The target is a TfoX/Sxy family protein from a Flavobacteriales bacterium. The site of interest is a group of strands and adjoining loops rich in methionine and phenylalanine.

Target sequence: MAERLRHGARSLFEQRIAEALKAQGAKPEHKKMFGGVAFMVHGNMSVGITNKGDFMVRFDGSRHAEISKWPGAKPMTFGKGDMKGFLFVDADAVESPKALEKWVTLSLALIRTLPKKTAAKSATKKPAAKAAKGAPSKKK

The binder is a 63-residue miniprotein with two helices and three strands, and it begins as: SFEELKEAIKEMMKQQYGVKSDKDIEVYKLKNGKIRVIVYKDGKPTVFIFKRSLLEMLVYFYQ

Modelled complex:
Amino acid sequence: MAERLRHGARSLFEQRIAEALKAQGAKPEHKKMFGGVAFMVHGNMSVGITNKGDFMVRFDGSRHAEISKWPGAKPMTFGKGDMKGFLFVDADAVESPKALEKWVTLSLALIRTLPKKTAAKSATKKPAAKAAKGAPSKKK
Amino acid sequence: SFEELKEAIKEMMKQQYGVKSDKDIEVYKLKNGKIRVIVYKDGKPTVFIFKRSLLEMLVYFYQ
Repeated sequence: MAERLRHGARSLFEQRIAEALKAQGAKPEHKKMFGGVAFMVHGNMSVGITNKGDFMVRFDGSRHAEISKWPGAKPMTFGKGDMKGFLFVDADAVESPKALEKWVTLSLALIRTLPKKTAAKSATKKPAAKAAKGAPSKKK
Repeated sequence: SFEELKEAIKEMMKQQYGVKSDKDIEVYKLKNGKIRVIVYKDGKPTVFIFKRSLLEMLVYFYQ
């Protein structure tokens, strides 16, 4: 029972994050990596879900002390060191769409100040069509 | 590769802690698959213990 709900909740969590990003005008790309999911915006990683379902948020590190006080914020501590500009956020604290929206807005505020990584936006054509060039078209 | 990961870890920790030299950052693979990173600042060590997959994701943030 709990394992079945937990599996579906992780799928829904990924969808909710994507929808929150889109609602704010972002075009997120989902990258599965190392058992988790990274959400890319402008070629920059904004937020993520770890292989254990932890929510990770990247934001302006100069505000770390302030943002660490937000409801549901947990320090990203590994051993005795803290990572500035990153926080874990309790999944329960972002279960509300408005709470999730707040964290996503914070992260996008940083991402919009970063240089775009334009390799994914290729100036000439969509680059996705070139992925099959080296392999024979066995499936046509 | 692990060598690329190790270099990315060092760069990330230099930014996080303001350390200037690679010799101030030590990276070890542990037997349980976790990674220990030791950062020396002003002669004082701080020990980080990461699950590998999470560290790889964090490093990806710092590209």

The target's strands present M33, M45, M56, F86 and F88, with F34 in a nearby loop and a glycine-containing loop running from M76 to K84. All structures and effects on binding described here are inferred by computation, not observed in experiments. Each step mutates the parent sequence, meaning the best binder found so far.

Step 1 makes A8E in the first helix. The model cannot place the starting binder reliably on the target, so A8, like all its residues, has no assignable partner. Predicted affinity is essentially unchanged. The added charge leaves the placement uncertain, and the mutation is not kept.

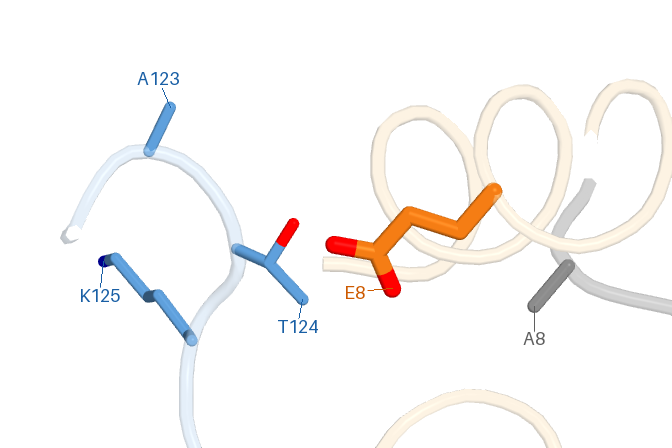
A8E near target A123, T124 and K125, with the old side chain gray, the new one orange and target residues blue. The close-ups each come from a single predicted structure, whose polar contacts are dashed; the text goes by what most predictions agree on, which may be fewer bonds.

Step 2, F50L, replaces an aromatic ring in the third strand with a smaller aliphatic group. The calculation disfavors it. Neither version has a dependable binding mode, so contacts cannot explain the loss.

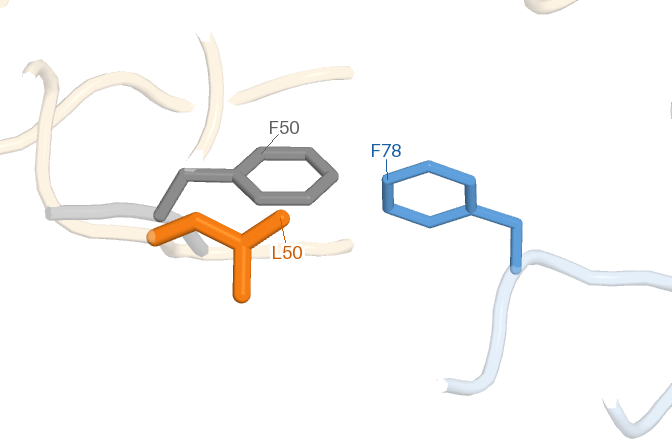
F50L beside target F78.

Step 3 combines changes in the third strand and second helix, V47I+I49E+F61L. The set is predicted to be harmless but brings no gain. The binder's position remains unresolved, and the parent sequence stands.

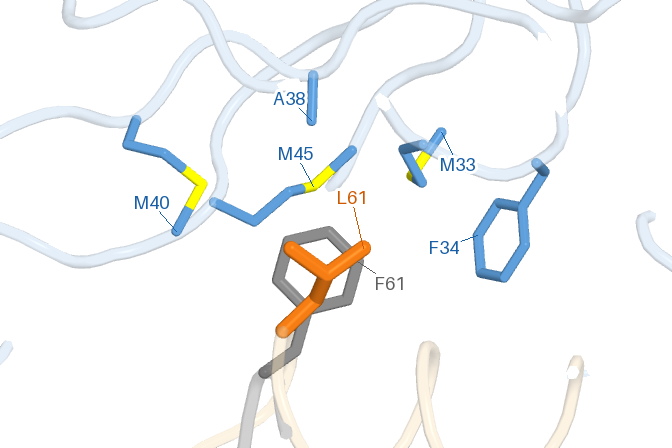
F61L with target M33, F34, A38, M40 and M45.

Step 4 alters both helices through M12L+Y17L+L54K+E56M. Predicted affinity is lower. The second helix gains a positive charge and loses a negative one, but without a defined complex no single mutation can be blamed.

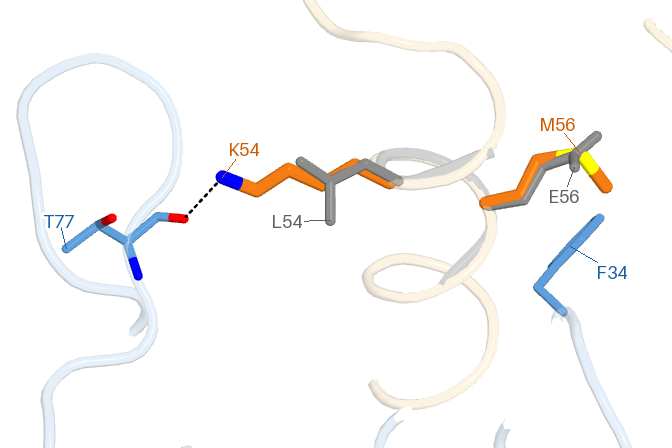
L54K and E56M with target F34 and T77.

Step 5, Y62F, removes a hydroxyl near the end of the second helix. The calculation is about indifferent to it. No settled interface appears, and the tyrosine stays.

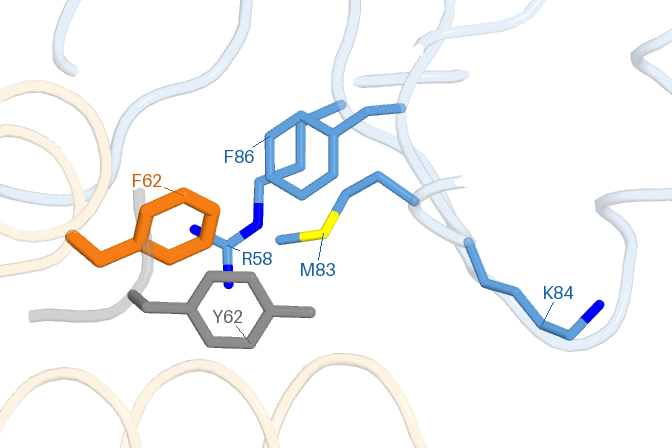
Y62F with target R58, M83, K84 and F86.

Step 6, L54F, enlarges a nonpolar side chain in the same helix. By the model, the variant is about as likely to bind as the parent sequence. Extra aromatic surface here does not fix the binder in place, and it is not adopted.

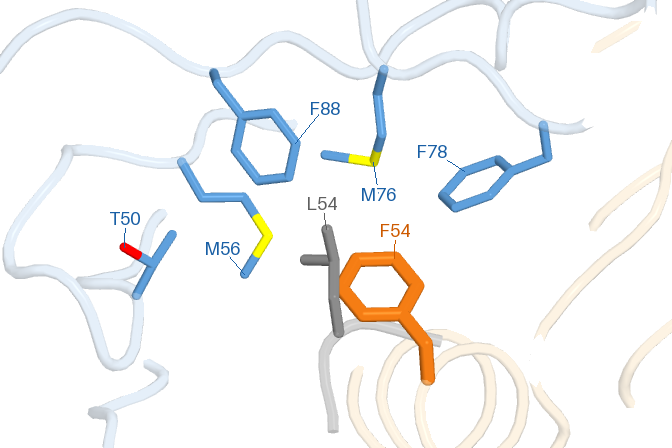
L54F with target T50, M56, M76, F78 and F88.

Step 7, I49E+Y60D+F61Y, makes the third strand and second helix more polar. Predicted affinity hardly moves. The docking is still ambiguous, and the starting design remains the parent sequence.

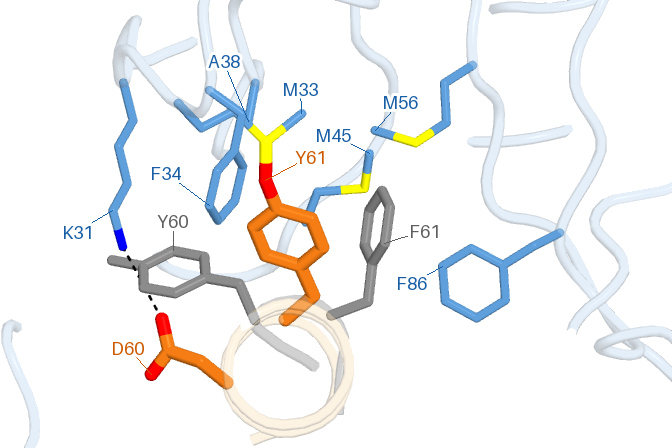
F61Y and Y60D with target residues including K31, M33, M45 and F86.

Step 8 makes A8E+Q16N+Y17Q+F61S, changing the first helix and removing a ring from the second. Predicted affinity is far higher, and this variant becomes the parent sequence. A defined complex now emerges. Binder N16 lies against target M83 and K84 and hydrogen-bonds to the K84 backbone, while binder Q17 bonds to the backbone of target D82. Binder S61 meets target M45, and its main chain bonds to target R58.

Side-chain amides are good partners for the exposed peptide groups of a loop, and a small residue at position 61 may let the helix approach the target's strands. Binder E8 has no lasting contact and was neutral alone, so the gain probably comes from the other mutations, whose shares cannot be separated.

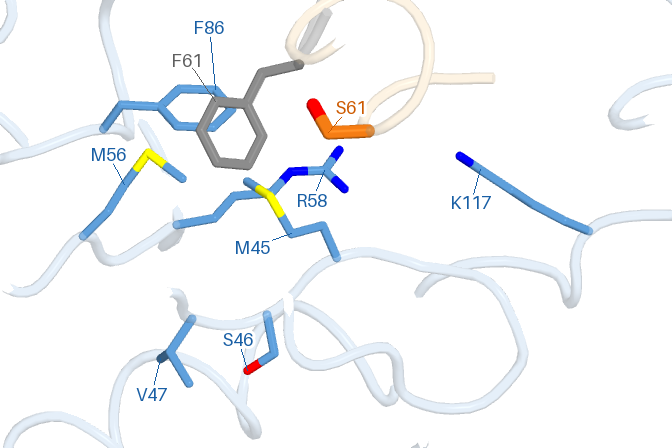
F61S with target residues including M45, M56, R58 and F86.

Step 9 is F48Y, in the third strand, where the phenylalanine rests against target G81, D82 and M83. The calculation favors the mutation, and it is carried forward. Tyrosine keeps those contacts and adds a hydrogen bond to the backbone of target D82, a plausible source of the gain. Elsewhere, contact with target M45 passes from binder S61 to binder M57.

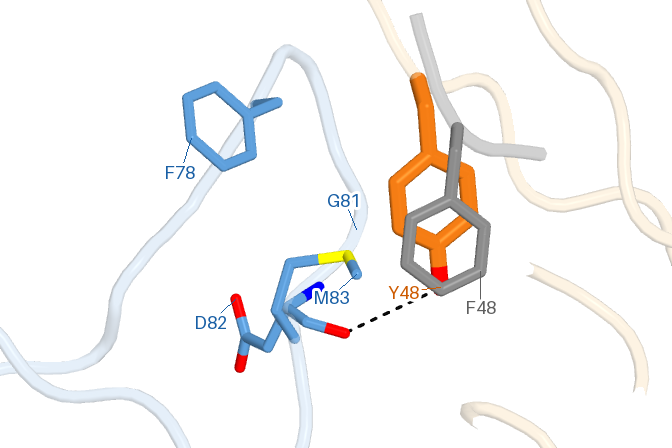
F48Y with target F78, G81, D82 and M83.

Step 10 makes M12N+Y48Q+I49L+Y60R. In the parent sequence, binder M12 and Y48 both touch target M83, binder I49 pairs its backbone with that of target F78, and binder Y60 lies against target M40 and K117. Predicted affinity decreases sharply. The complex is no longer well defined, and the set is dropped. Replacing a methionine and aromatic rings with polar groups probably removes useful nonpolar surface, although no mutation is tested alone.

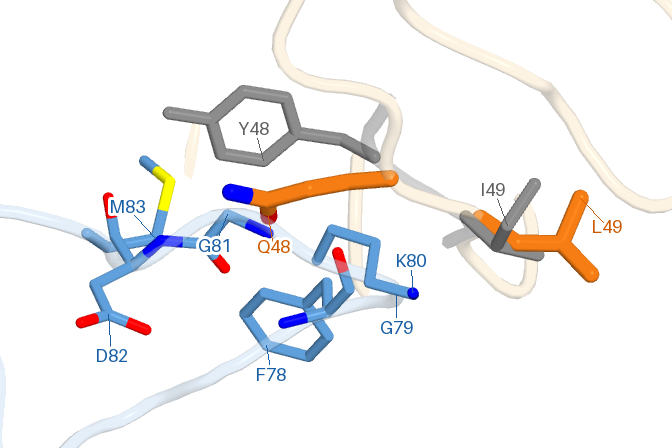
Y48Q and I49L with the target loop from F78 to M83.

Step 11, E56L, replaces a second-helix glutamate that has no persistent contact with the target. The variant is much less likely to bind, by the model, and is discarded. The leucine reaches target M33, V37 and M56, but with the binder docked differently. In this background, a new hydrophobic patch may draw the binder into a poorer overall arrangement.

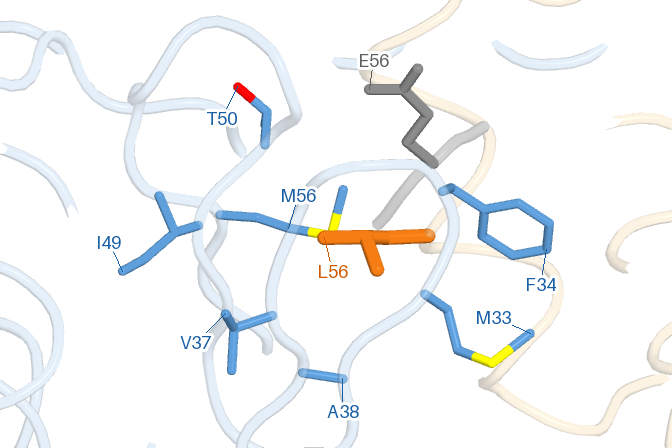
E56L with target residues including M33, F34, V37 and M56.

Step 12 tries M13L+S53I+M57Y. Binder M13 contacts target M83, binder S53 grazes target F34, and binder M57 sits among target M33, F34, M45 and M56. The combination is predicted to be very harmful, and the model loses any clear placement. A branched isoleucine and a rigid tyrosine may crowd a surface that accommodates serine and flexible methionine, though the change at position 13 could also contribute.

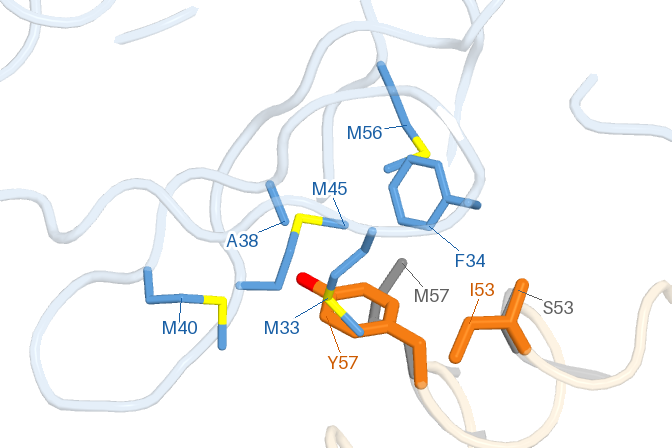
M57Y and S53I with target residues including M33, F34, M45 and M56.

Step 13 makes Y48F+K51S+E56L. Binder Y48 lies along target G81 to M83 and bonds to the D82 backbone, whereas binder K51, in a loop, and E56 have no regular partners. Predicted affinity increases, and all three mutations enter the parent sequence. The binder shifts on the site. Its F48 retains target G81 and D82 but gives up the hydrogen bond and M83, its L56 meets target F34, and its S51 makes no consistent contact.

Along the third strand, binder V47 gains a main-chain hydrogen bond with target G81, and binder I49 gains a bond from its backbone to target T77. That isoleucine also leaves target G79 for F78, which binder F50 and L54 release. Closer pairing of strand and loop may outweigh the lost tyrosine bond. Since E56L alone was strongly disfavored, its effect evidently depends on one or both companion mutations.

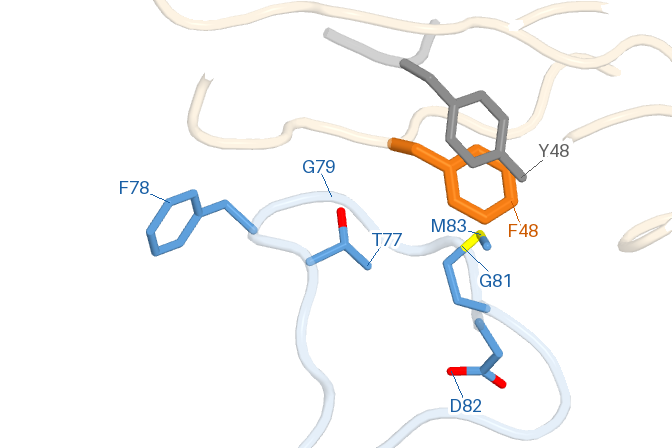
Y48F with target residues including T77, F78, G81 and D82.

Step 14, N16S, shortens the first-helix residue that touches target M83 and K84 and bonds to the K84 backbone. Predicted affinity is much lower, so asparagine stays. Serine preserves the hydrogen bond and the M83 contact but no longer nestles against target K84. The newly gained backbone bonds of binder V47 and I49 also disappear. The longer side chain may therefore help hold the whole target loop in position, which the local hydrogen bond alone seems unable to do.

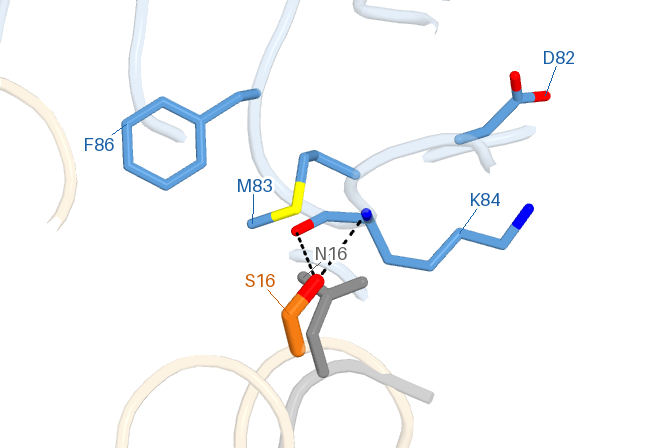
N16S with target D82, M83, K84 and F86.

Step 15 makes K34I+L54V+M57A+L58F. Binder K34, in the second strand, leans on target F78. In the second helix, L54 covers target M76 and F88, M57 covers target M33, F34 and T50, and L58 fits among target M56, M76, M83 and F86. The calculation strongly disfavors the set. The binder takes another orientation, with A57 at target M76 and F86, F58 at target F78, and I34 disengaged, although V54 keeps its partners. Shrinking some helix side chains while enlarging another probably spoils the match in shape, even though all remain nonpolar.

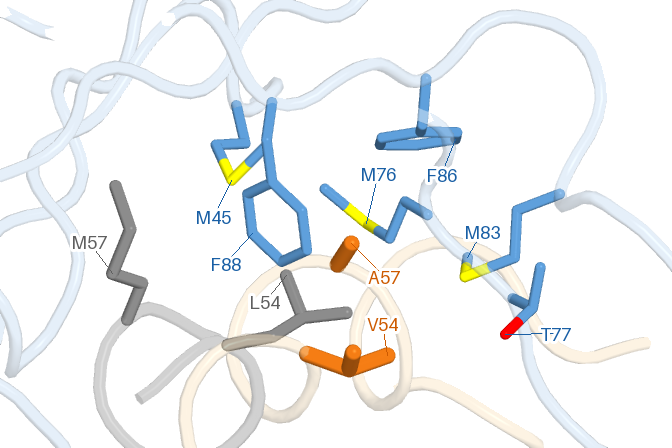
M57A and L54V with target residues including M76, M83, F86 and F88.

Step 16 tests N16Q+I49E+L56E+M57F. Binder N16 holds target M83 and K84, binder I49 bonds through its backbone to target T77 and F78, and binder L56 and M57 share target F34. By the model, binding becomes far less likely. In a shifted complex, Q16 keeps the asparagine's contacts, but E49 loses the backbone bonds and only brushes the loop, and E56 scarcely reaches target F34. Binder F57 spreads over target M33, V37, A38, M45 and M56. Weakened strand pairing is a reasonable explanation, though the individual effects are unresolved.

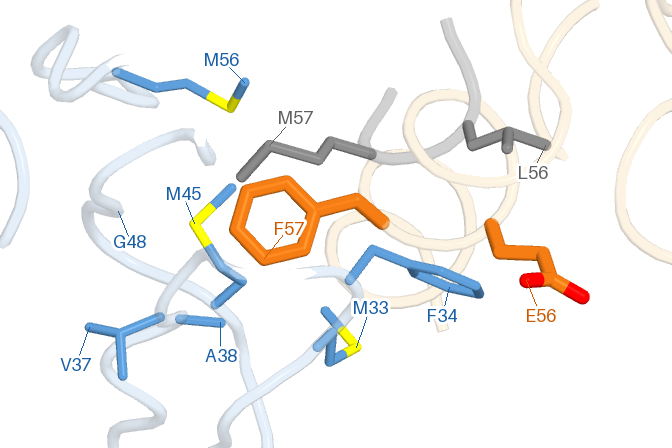
M57F and L56E with target residues including M33, F34, V37 and M45.

Step 17 makes N16D+I49L+L58W, at positions that respectively touch target M83 and K84, target F78, and the nonpolar cluster around target M56 and F86. Predicted affinity decreases steeply, and no reliable complex remains. Tryptophan may be too large for the leucine's space, and aspartate lacks the side-chain hydrogen-bond donor of asparagine, but there are no new contacts against which to check either idea.

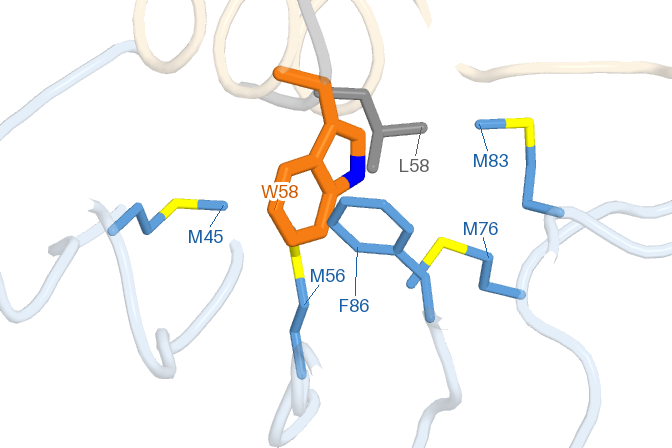
L58W with target M45, M56, M76, M83 and F86.

The best design overall is that of step 13, which differs from the start by A8E+Q16N+Y17Q+K51S+E56L+F61S. Its predicted affinity is far higher than the starting design's, and its interface is modelled with confidence.

Final sequence: SFEELKEEIKEMMKQNQGVKSDKDIEVYKLKNGKIRVIVYKDGKPTVFIFSRSLLLMLVYSYQ

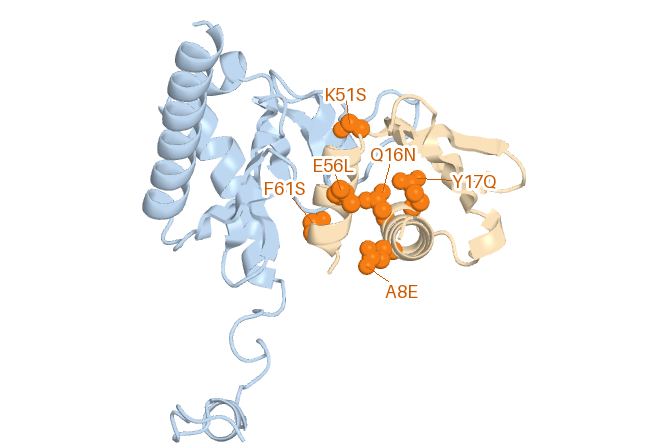
The whole final complex, with the target pale blue, the binder pale orange and side chains that differ from the start as orange spheres.

The predictions favor a binder that grips the target loop from M76 to K84 with hydrogen bonds while covering the neighboring nonpolar surface. In the binder's first helix, this means amides at N16 and Q17 for the backbone of target K84 and D82, with M12 and M13 against target M83. In its third strand, V47 and I49 pair with the loop's main chain, and position 48 suits an aromatic ring: tyrosine is preferred in the direct comparison, while phenylalanine serves in the best combination.

On the second helix, the favored pattern is medium-sized nonpolar side chains at L54, M57 and L58, facing the target's methionines and phenylalanines, with small serines at 53 and 61 and tyrosines at 60 and 62. Leucine at 56 can cover target F34, but is favored only alongside F48 and S51. The calculations argue against shortening binder N16 to serine. Less specifically, because these changes came in combinations, they also argue against bulky rings at 57 or 58, trimming the helix's nonpolar face, and polar replacements at 12, 48 or 49.